# An antibody Fv against the MGS-like domain of carbamoyl phosphate synthase

A glutamate near the end of a helix stood out in this binding site, placing a negative charge right beside a patch of leucines. It belonged to the target, the MGS-like domain of the carbamoyl phosphate synthase large chain from Pediococcus pentosaceus.

Target sequence: MHMPDHGKVLITVKDEDKGEAIDFARRFWELGYQLVATKGTAQTLAAHGLKVETVGKMTEENNIVDRIHDHRIQMVINTISDSTTSAADGIKIRSTALTYGVPLFTALDTVDAILQVLESQAFTTLHL

Starting Fv: VH: QVQLVQSGAEVKKPGSSVKVSCKASGGTFSDDAISWVRQAPGQGLEYLGYIYPRDGFTNYNEKFKGRVTITADKSTSTAYMELSSLRSEDTAVYYCARTSSRPFRLYLGMDVWGQGTMVTVSS VL: DVVMTQSPLSLPVTLGQPASISCRSSQSPSRIFEEFILNWFQQRPGQSPRRLIYKVSERASGVPDRFSGSGSGTDFTLKISRVEAEDVGVYYCMQTDPHSYTFGQGTKLEIK

Backbone model:
Amino acid sequence: MHMPDHGKVLITVKDEDKGEAIDFARRFWELGYQLVATKGTAQTLAAHGLKVETVGKMTEENNIVDRIHDHRIQMVINTISDSTTSAADGIKIRSTALTYGVPLFTALDTVDAILQVLESQAFTTLHL
Amino acid sequence: QVQLVQSGAEVKKPGSSVKVSCKASGGTFSDDAISWVRQAPGQGLEYLGYIYPRDGFTNYNEKFKGRVTITADKSTSTAYMELSSLRSEDTAVYYCARTSSRPFRLYLGMDVWGQGTMVTVSS
Amino acid sequence: DVVMTQSPLSLPVTLGQPASISCRSSQSPSRIFEEFILNWFQQRPGQSPRRLIYKVSERASGVPDRFSGSGSGTDFTLKISRVEAEDVGVYYCMQTDPHSYTFGQGTKLEIK
Repeated sequence: MHMPDHGKVLITVKDEDKGEAIDFARRFWELGYQLVATKGTAQTLAAHGLKVETVGKMTEENNIVDRIHDHRIQMVINTISDSTTSAADGIKIRSTALTYGVPLFTALDTVDAILQVLESQAFTTLHL
Repeated sequence: QVQLVQSGAEVKKPGSSVKVSCKASGGTFSDDAISWVRQAPGQGLEYLGYIYPRDGFTNYNEKFKGRVTITADKSTSTAYMELSSLRSEDTAVYYCARTSSRPFRLYLGMDVWGQGTMVTVSS
Repeated sequence: DVVMTQSPLSLPVTLGQPASISCRSSQSPSRIFEEFILNWFQQRPGQSPRRLIYKVSERASGVPDRFSGSGSGTDFTLKISRVEAEDVGVYYCMQTDPHSYTFGQGTKLEIK
């Protein structure tokens, strides 16, 4: 998988994952990515001092699907809650990301591993 | 070997726009980030924004909210900075500078600078 | 927002004597890359800036070894061991952040 080295990272995670999302978001920010999130996730990130753009739900104009379609999101981190409404939105986000070839991460352990790789690449580049 | 050559001096009236060009030679334009910095007469340096020419991704200094637009044309290896709604305090020398776009090299700063373009805003 | 504070703002120096310029950041640099974020630039009269020091202490290509950079955290120093006539100009520190770049006010170095 070819990982983008800049751009916007969409973070939209279930309530149980919002605490871990703070660390991941801060690390993406430090690597130079811009942060985009759904309202609940965005509120959590902002409460911890992160600059994040809030994106609307599927029923709103310029929503997540529109942004993925328009290549205005370069990476998606999505975890799905067990509720039927959140699961439906998560499935649509995932299918849109796959359709338009946007990297998609659905497990937090995978996000942590990807961040470690990116951080290692940045460190190696800066030491050259 | 990389060189950045900018367009010539401009005199503008308040309320108008200016577009400054920055042509790169001797390197790989699409792989670099091009930054813009200005310097008012007798003043220090002020960052405006950057562009990745490969995909057009931009970052802007929020102080210039909505007034600055940075673009790039890969076919001519040229970046542009447009500043709108000009005021007398926008009188400055405008520089472009290269920042290597290799992963995460933006931390290394601006290693090649253009010669500067004087923009004078007067009535 | 980050503020970079240089001192002194004006630095008259006798040829052959050392010079030292201080730069202080209002905020700690990047938590991940803190040793890489401080740069120094030289702007000779009538010229564009050029990079002197990057990564706090690394001299850019073609920069004489009389220039050295040091520091950590929020406090950084540029030293010139023996000032030469071509060193006249304005010196800027800059904290890099891929989301913004912040310059100090500049230090004007002049020969007495």

All structures and changes in binding were predicted by computation, and none was checked by measurement. Binder residues are marked HC (heavy chain) or LC (light chain), unmarked residues belong to the target, and numbering is sequential along each chain. Every mutant was built on and compared with the incumbent, the best design up to that point.

## The charged rim and the C-terminal helix

LC I32R and LC H99F, applied to the starting Fv, yielded a binder predicted to be about equivalent. In CDR-L1, the arginine replaced packing against E30 with salt bridges to D23, E30 and E119, but lay near the positive R27, and LC R31 lost its bonds to E30. In CDR-L3, phenylalanine kept the histidine's packing but could not hydrogen-bond to the backbone of W29 and Y33. Gains and losses may have cancelled, and neither edit was kept.

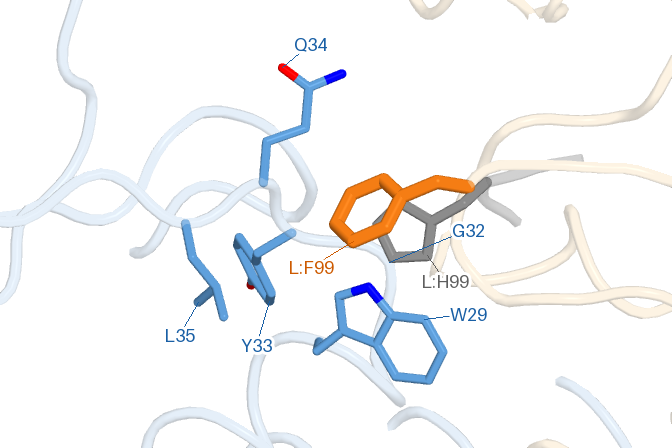
LC H99F beside target W29, G32, Y33 and Q34, with the old side chain gray, the new one orange and target residues blue. These views use one predicted model apiece and draw its polar contacts as dashes; some don't hold up in repeat predictions, and the text doesn't count them.

For HC R102H with HC R105T, the computed verdict was an improved binder. These CDR-H3 edits added no contacts: position 102 stayed at the fringe, and threonine only grazed T125, against which HC R105 had rested. Shedding long, positive side chains may have helped. This mutant became the incumbent.

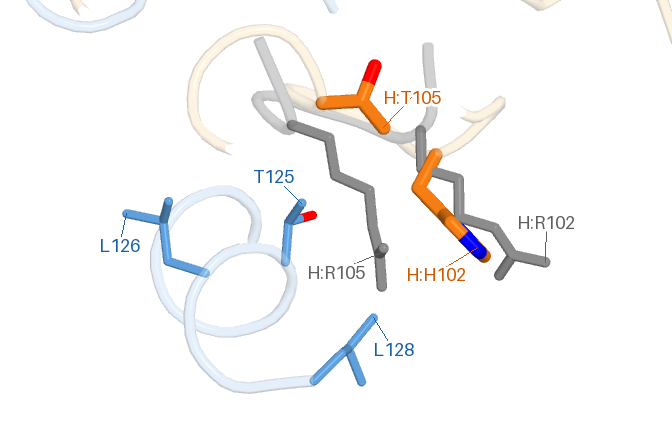
HC R102H and HC R105T near target T125, L126 and L128.

In the HC P53A, LC I37L mutant, the modelled interaction was roughly preserved. Neither position, in CDR-H2 and CDR-L1 respectively, held the target steadily before or after, and the incumbent stayed.

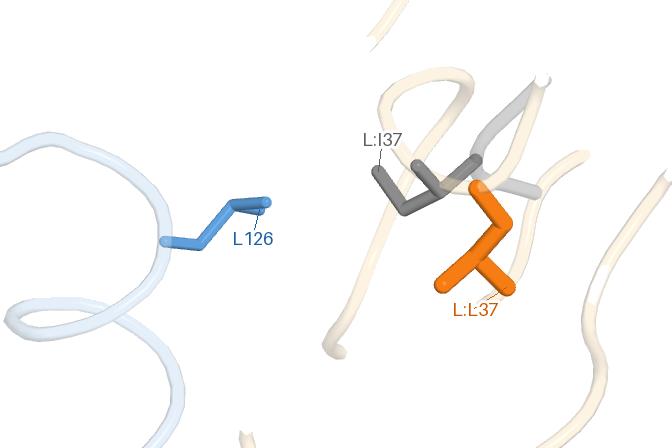
LC I37L near target L126.

The predicted affinity of the HC P53A, HC T105G, LC R31K mutant sank below the incumbent's. The latter two edits removed only glancing contacts, but elsewhere HC Y107 lost its hydrogen bond to the E30 backbone and its packing with L126. The cost may therefore have been indirect, and the mutant was dropped.

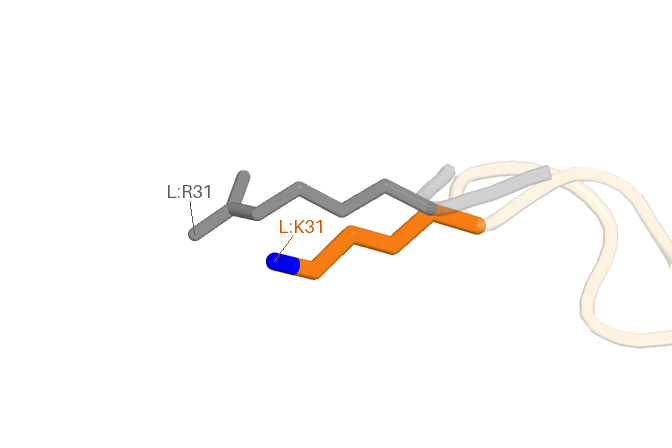
LC R31K, with the old binder laid onto the new pose and no target residue close enough to draw.

HC H102R with LC A60D was expected to leave the Fv binding about as tightly. The restored arginine reached L128, while the CDR-L2 aspartate stayed clear of the target. Histidine at HC position 102 thus seemed dispensable, although the incumbent remained unchanged.

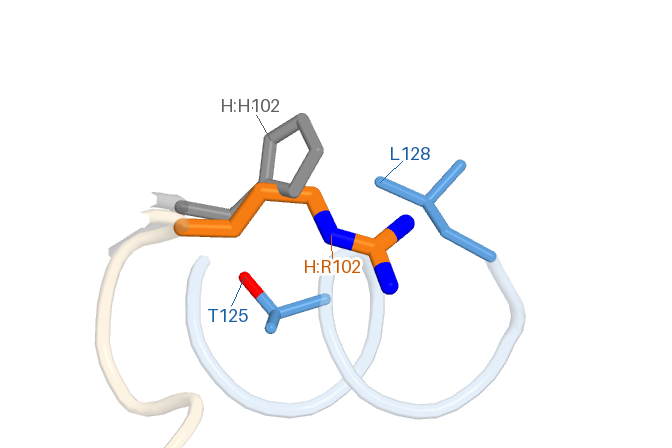
HC H102R near target T125 and L128.

## The H6 and G32 loops and the adjoining patch

In the mutant carrying HC N59Y, LC R31N, LC K55H and LC P98N, predicted recognition was poorer than in the incumbent. LC N98 gained a hydrogen bond to the L31 backbone, but histidine at LC position 55 lost the bond that the longer lysine had made to the L126 backbone. In CDR-H2, HC F57 and HC T58 also let go of Q34. These losses plausibly outweighed the gains, and the edits were discarded.

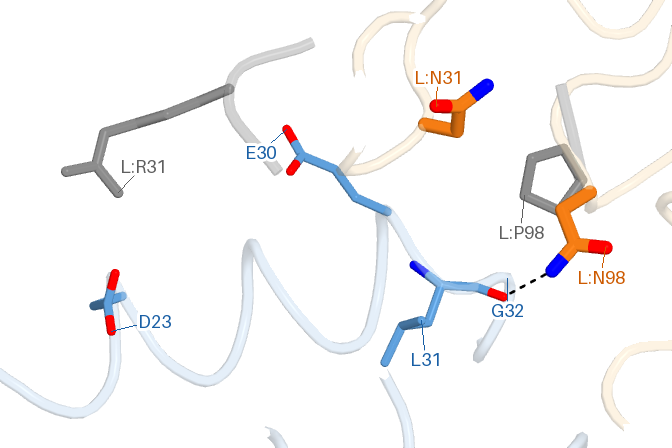
LC P98N and LC R31N with target D23, E30, L31 and G32.

HC Y52L, LC R31Y, LC F33Y and LC H99I together yielded a much looser binder in the prediction. Isoleucine at LC position 99 touched only G32, giving up the histidine's backbone bond to W29 and its packing with W29 and Y33. HC L52 still met H6, and LC Y33 kept the phenylalanine's partners. CDR-L3 was thus a reasonable suspect, though no edit was isolated, and none was kept.

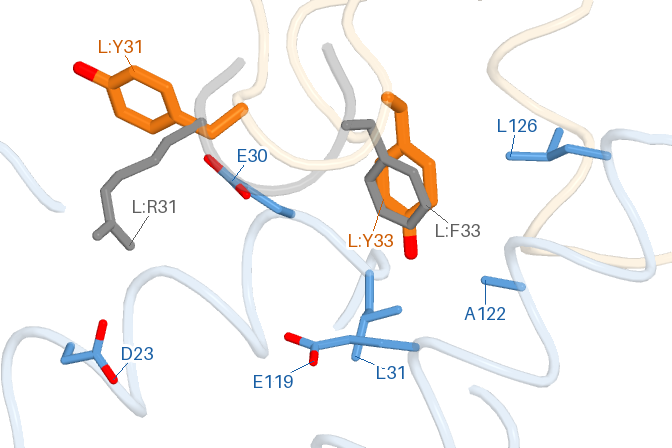
LC F33Y and LC R31Y with target E30, L31, A122 and L126.

For HC D55L, HC Y107H and LC S30N, the computed verdict was a greatly impaired binder. Leucine still lay against H6 but could not replace the aspartate's hydrogen bond. The smaller ring at HC position 107 lost both the E30 backbone and L126, while LC N30 stayed bonded to E30, through its backbone. Two parts of the interface had apparently loosened at once, and the incumbent stood.

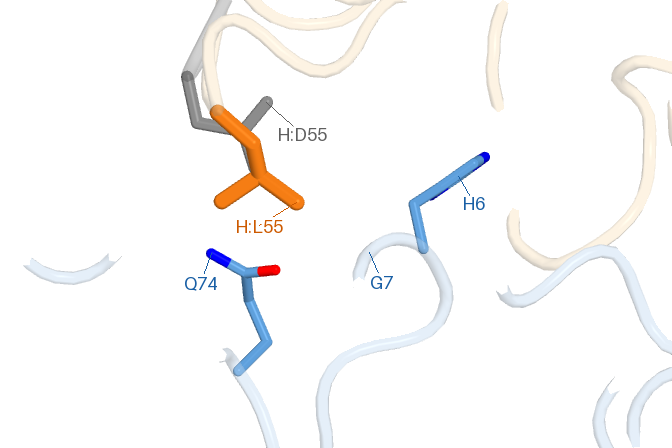
HC D55L with target H6, G7 and Q74.

In the HC F104R, LC I32R, LC F33Y mutant, the predicted interaction was largely preserved. HC F104 had nestled among D5, L31, L118, Q121 and A122. Arginine retained D5 and L118 and hydrogen-bonded to Q121, so its long stem and polar tip may have partly substituted for the ring. Salt bridges from LC R32 to E30 and E119 could also have compensated. The edits were not adopted.

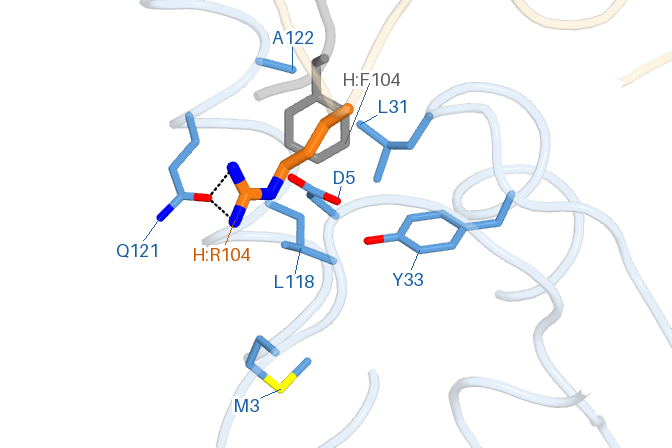
HC F104R among target D5, L31, L118, Q121 and A122.

The modelled affinity of the HC Y52T, HC F57N, LC I32R, LC K55T mutant fell far below the incumbent's. CDR-H2 lost both aromatic rings beside H6, with HC N57 turning to K8 and Q74 instead. LC T55 no longer reached L126, which also slipped from HC Y107 and LC F33. The salt bridges of LC R32 evidently could not make up the difference, and the mutant was rejected.

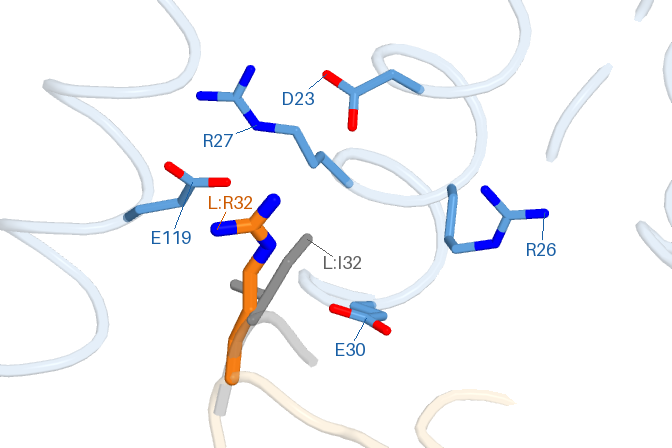
LC I32R with target R27, E30 and E119.

## CDR-H3 and the light-chain flank

HC D32Y, HC T99I and HC T105G were predicted to leave the Fv binding more tightly. None of the new residues, the first in CDR-H1 and the others in CDR-H3, made lasting contact with the target. However, the HC F104 backbone gained a hydrogen bond to D5, and HC L108 moved from L126 to T125, suggesting that the loop had resettled. The glycine had also appeared in a losing mutant, so credit went to the set, which formed the new incumbent.

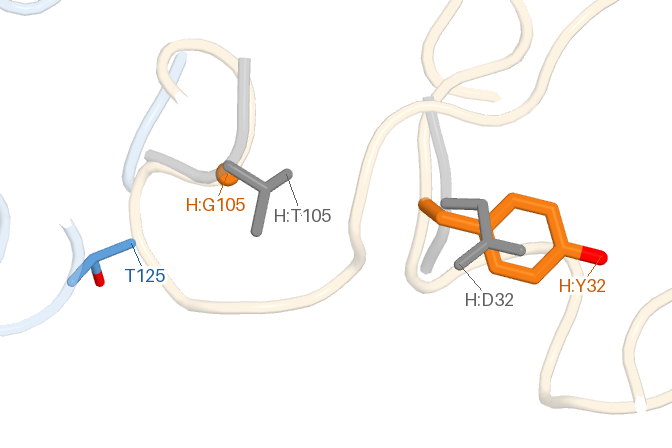
HC T105G and HC D32Y, shown with target T125.

With HC Y52N, HC F104V, LC I32Y and LC E35I, computed recognition was far poorer than in that incumbent. The short, branched valine met A122, T125 and L126 but abandoned D5, L31, Y33, L118 and Q121, probably leaving that hollow underfilled. HC N52 and LC Y32 only brushed their predecessors' partners, and LC I35 lost the glutamate's hydrogen bond to H127. Nothing was carried forward.

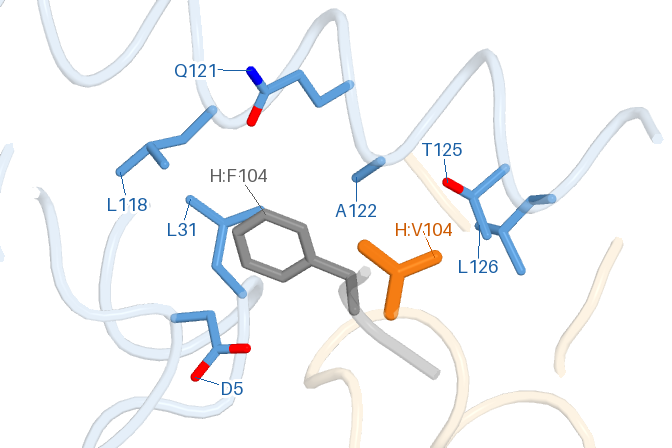
HC F104V with target L31, L118, A122, T125 and L126.

LC R31Y, LC I32G, LC E35N and LC P98Q yielded a binder expected to be much looser. Tyrosine forfeited the arginine's salt bridge to E30, glycine had no side chain to lay against R27, E30 and E119, and asparagine did not hold H127. LC Q98 only skimmed G32, where proline had sat snugly. This broad retreat of the light chain likely explained the loss, and the incumbent remained.

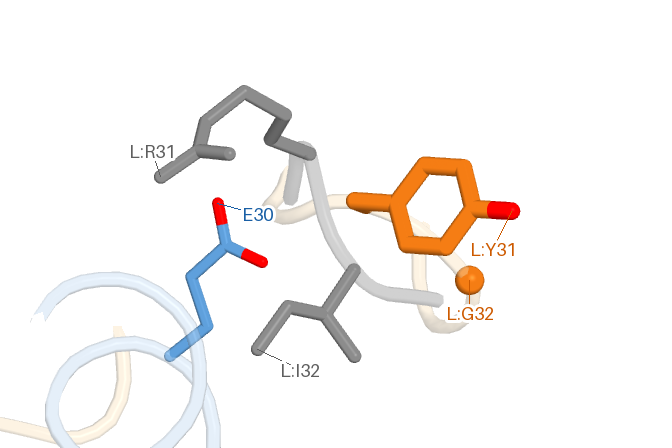
LC I32G and LC R31Y near target E30, with the old binder laid onto the new pose.

For HC P53A, LC E34D and LC E58N, the predicted verdict was an impaired binder. None of the original residues had gripped the target, and LC N58 scarcely reached L128. The harm may have come through neighbours, since LC E35 lost its hydrogen bond to H127 and LC K55 its bond to the L128 backbone. The mutant was set aside.

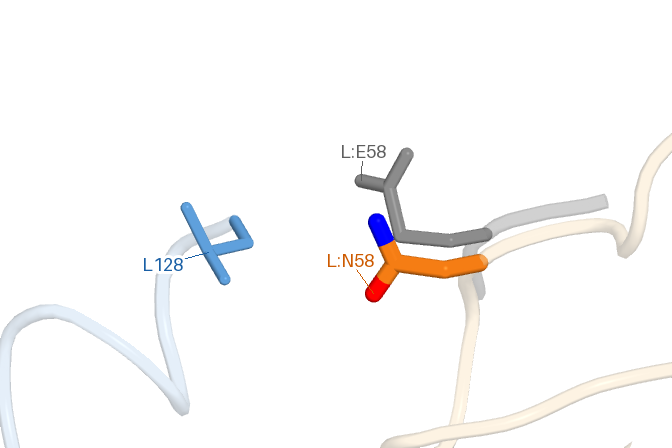
LC E58N near target L128.

## The surface between E30 and L126

In the HC Y107F, LC I32L mutant, the computed interaction was essentially preserved. Phenylalanine lacked the hydroxyl that had bonded to the E30 backbone but still covered L31 and L126, suggesting that the ring mattered more. LC L32 held E30 and E119 much as isoleucine had. The incumbent was retained.

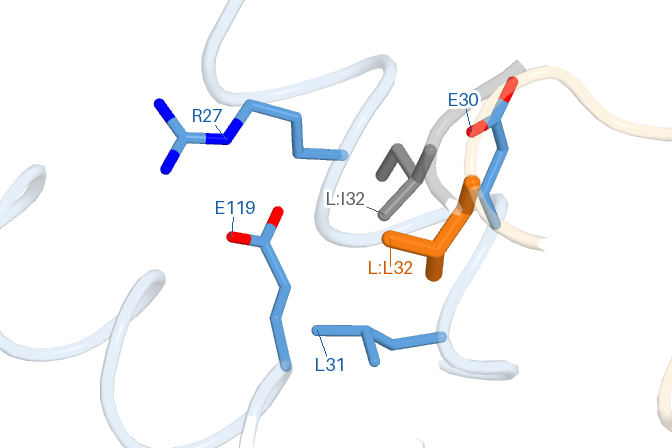
LC I32L with target R27, E30, L31 and E119.

The predicted affinity of the HC Y52F, LC R31P, LC I37G mutant stayed about level with the incumbent's. Phenylalanine kept a ring against H6, while glycine gave up contact with L126. Proline removed both the attraction to E30 and the like-charge approach to R26, perhaps an even trade. These edits were not kept.

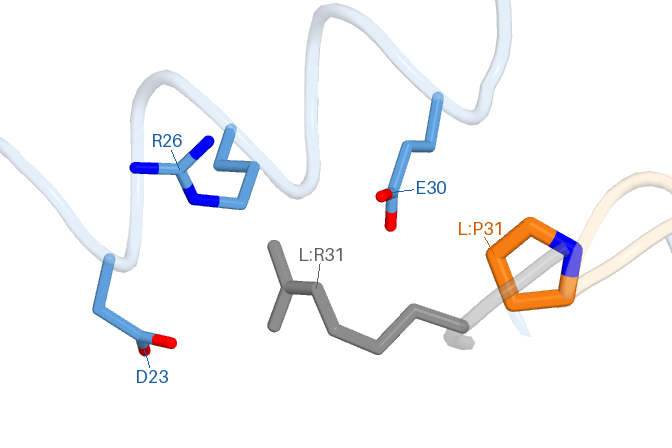
LC R31P with target D23, R26 and E30.

HC H102R with LC P29A left the modelled binding about as tight as before. Arginine leaned on T125, which histidine had only grazed, and LC position 29 remained out of contact. HC position 102 again seemed to accept either residue, and the incumbent stayed.

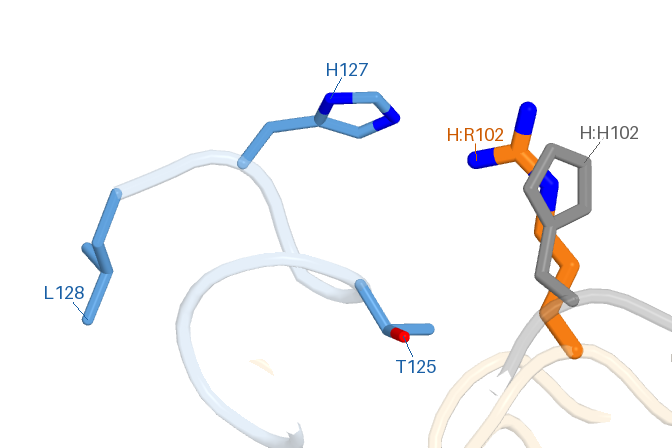
HC H102R with target T125, H127 and L128.

In the HC N59H, HC Y107S, LC F33I, LC I37V mutant, predicted recognition was far poorer. HC position 59 remained marginal, but the other edits all shrank side chains that had enclosed L126, leaving little contact with it. Losing the two rings also uncovered their share of L31. The hydrophobic centre had probably been stripped too far, and the mutant was discarded.

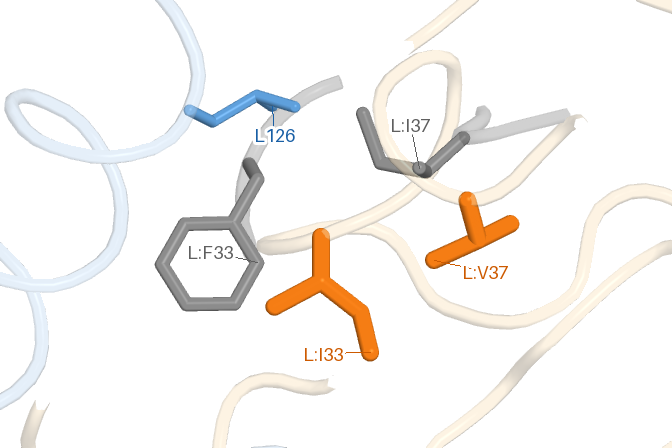
LC F33I and LC I37V near target L126, with the old binder laid onto the new pose.

HC S100P, HC Y107F, LC E34D and LC I37L, applied to the incumbent, yielded a binder predicted to be tighter. HC F107 gave up the E30 hydrogen bond and added A122 to its packing with L31 and L126. LC L37 stayed on L126 and LC F36 settled against L126 and H127, although LC I32 released R27 and E30. HC P100 and LC D34 lay outside the contacts, but proline may have stiffened CDR-H3. No edit could be credited alone, and all were kept.

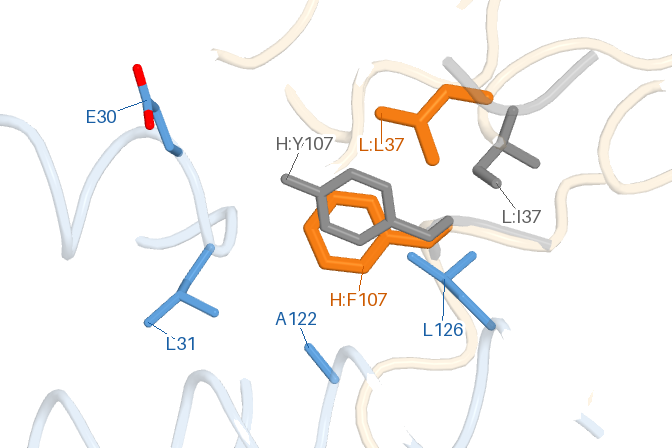
HC Y107F and LC I37L with target E30, L31, A122 and L126.

## The whole interface

That mutant was the best overall and was predicted to bind far better than the starting Fv. It carried HC edits D32Y, T99I, S100P, R102H, R105G and Y107F, and LC edits E34D and I37L.

Final Fv: VH: QVQLVQSGAEVKKPGSSVKVSCKASGGTFSDYAISWVRQAPGQGLEYLGYIYPRDGFTNYNEKFKGRVTITADKSTSTAYMELSSLRSEDTAVYYCARIPSHPFGLFLGMDVWGQGTMVTVSS VL: DVVMTQSPLSLPVTLGQPASISCRSSQSPSRIFDEFLLNWFQQRPGQSPRRLIYKVSERASGVPDRFSGSGSGTDFTLKISRVEAEDVGVYYCMQTDPHSYTFGQGTKLEIK

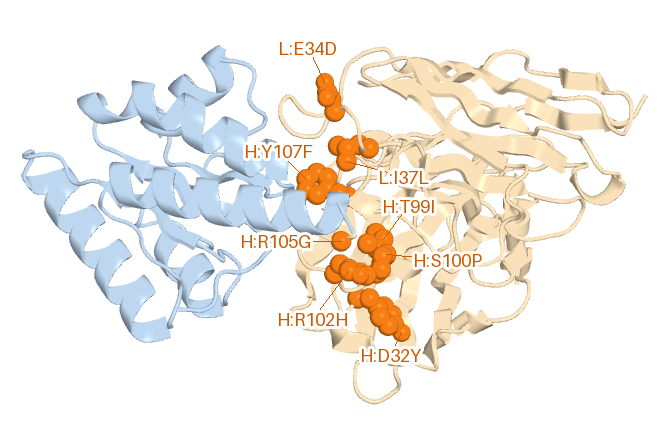
The final complex, with the target pale blue, the binder pale orange and side chains that differ from the start as orange spheres.

Because edits came in groups, the preferences at single positions remained inferences. The predictions favored large side chains over L31, A122 and L126: phenylalanine at HC 104, HC 107 and LC 33, supported by LC F36 and an aliphatic residue at LC 37. Tyrosine could serve at HC 107 or LC 33, and arginine was tolerated once at HC 104. Around this centre they favored aromatic rings at HC 52 and HC 57 beside H6, and hydrogen bonds from HC D55 to H6, LC K55 to the C-terminal backbone and LC H99 to the W29 backbone.

Extra salt bridges at the E30 rim brought no predicted gain, whereas every improvement included CDR-H3 edits at or beyond the edge of the contacts. The changes to avoid were shrinking the central aromatic residues, removing the rings or the polar partner of H6, giving up the LC K55 and LC H99 bonds, and stripping several CDR-L1 contacts at once.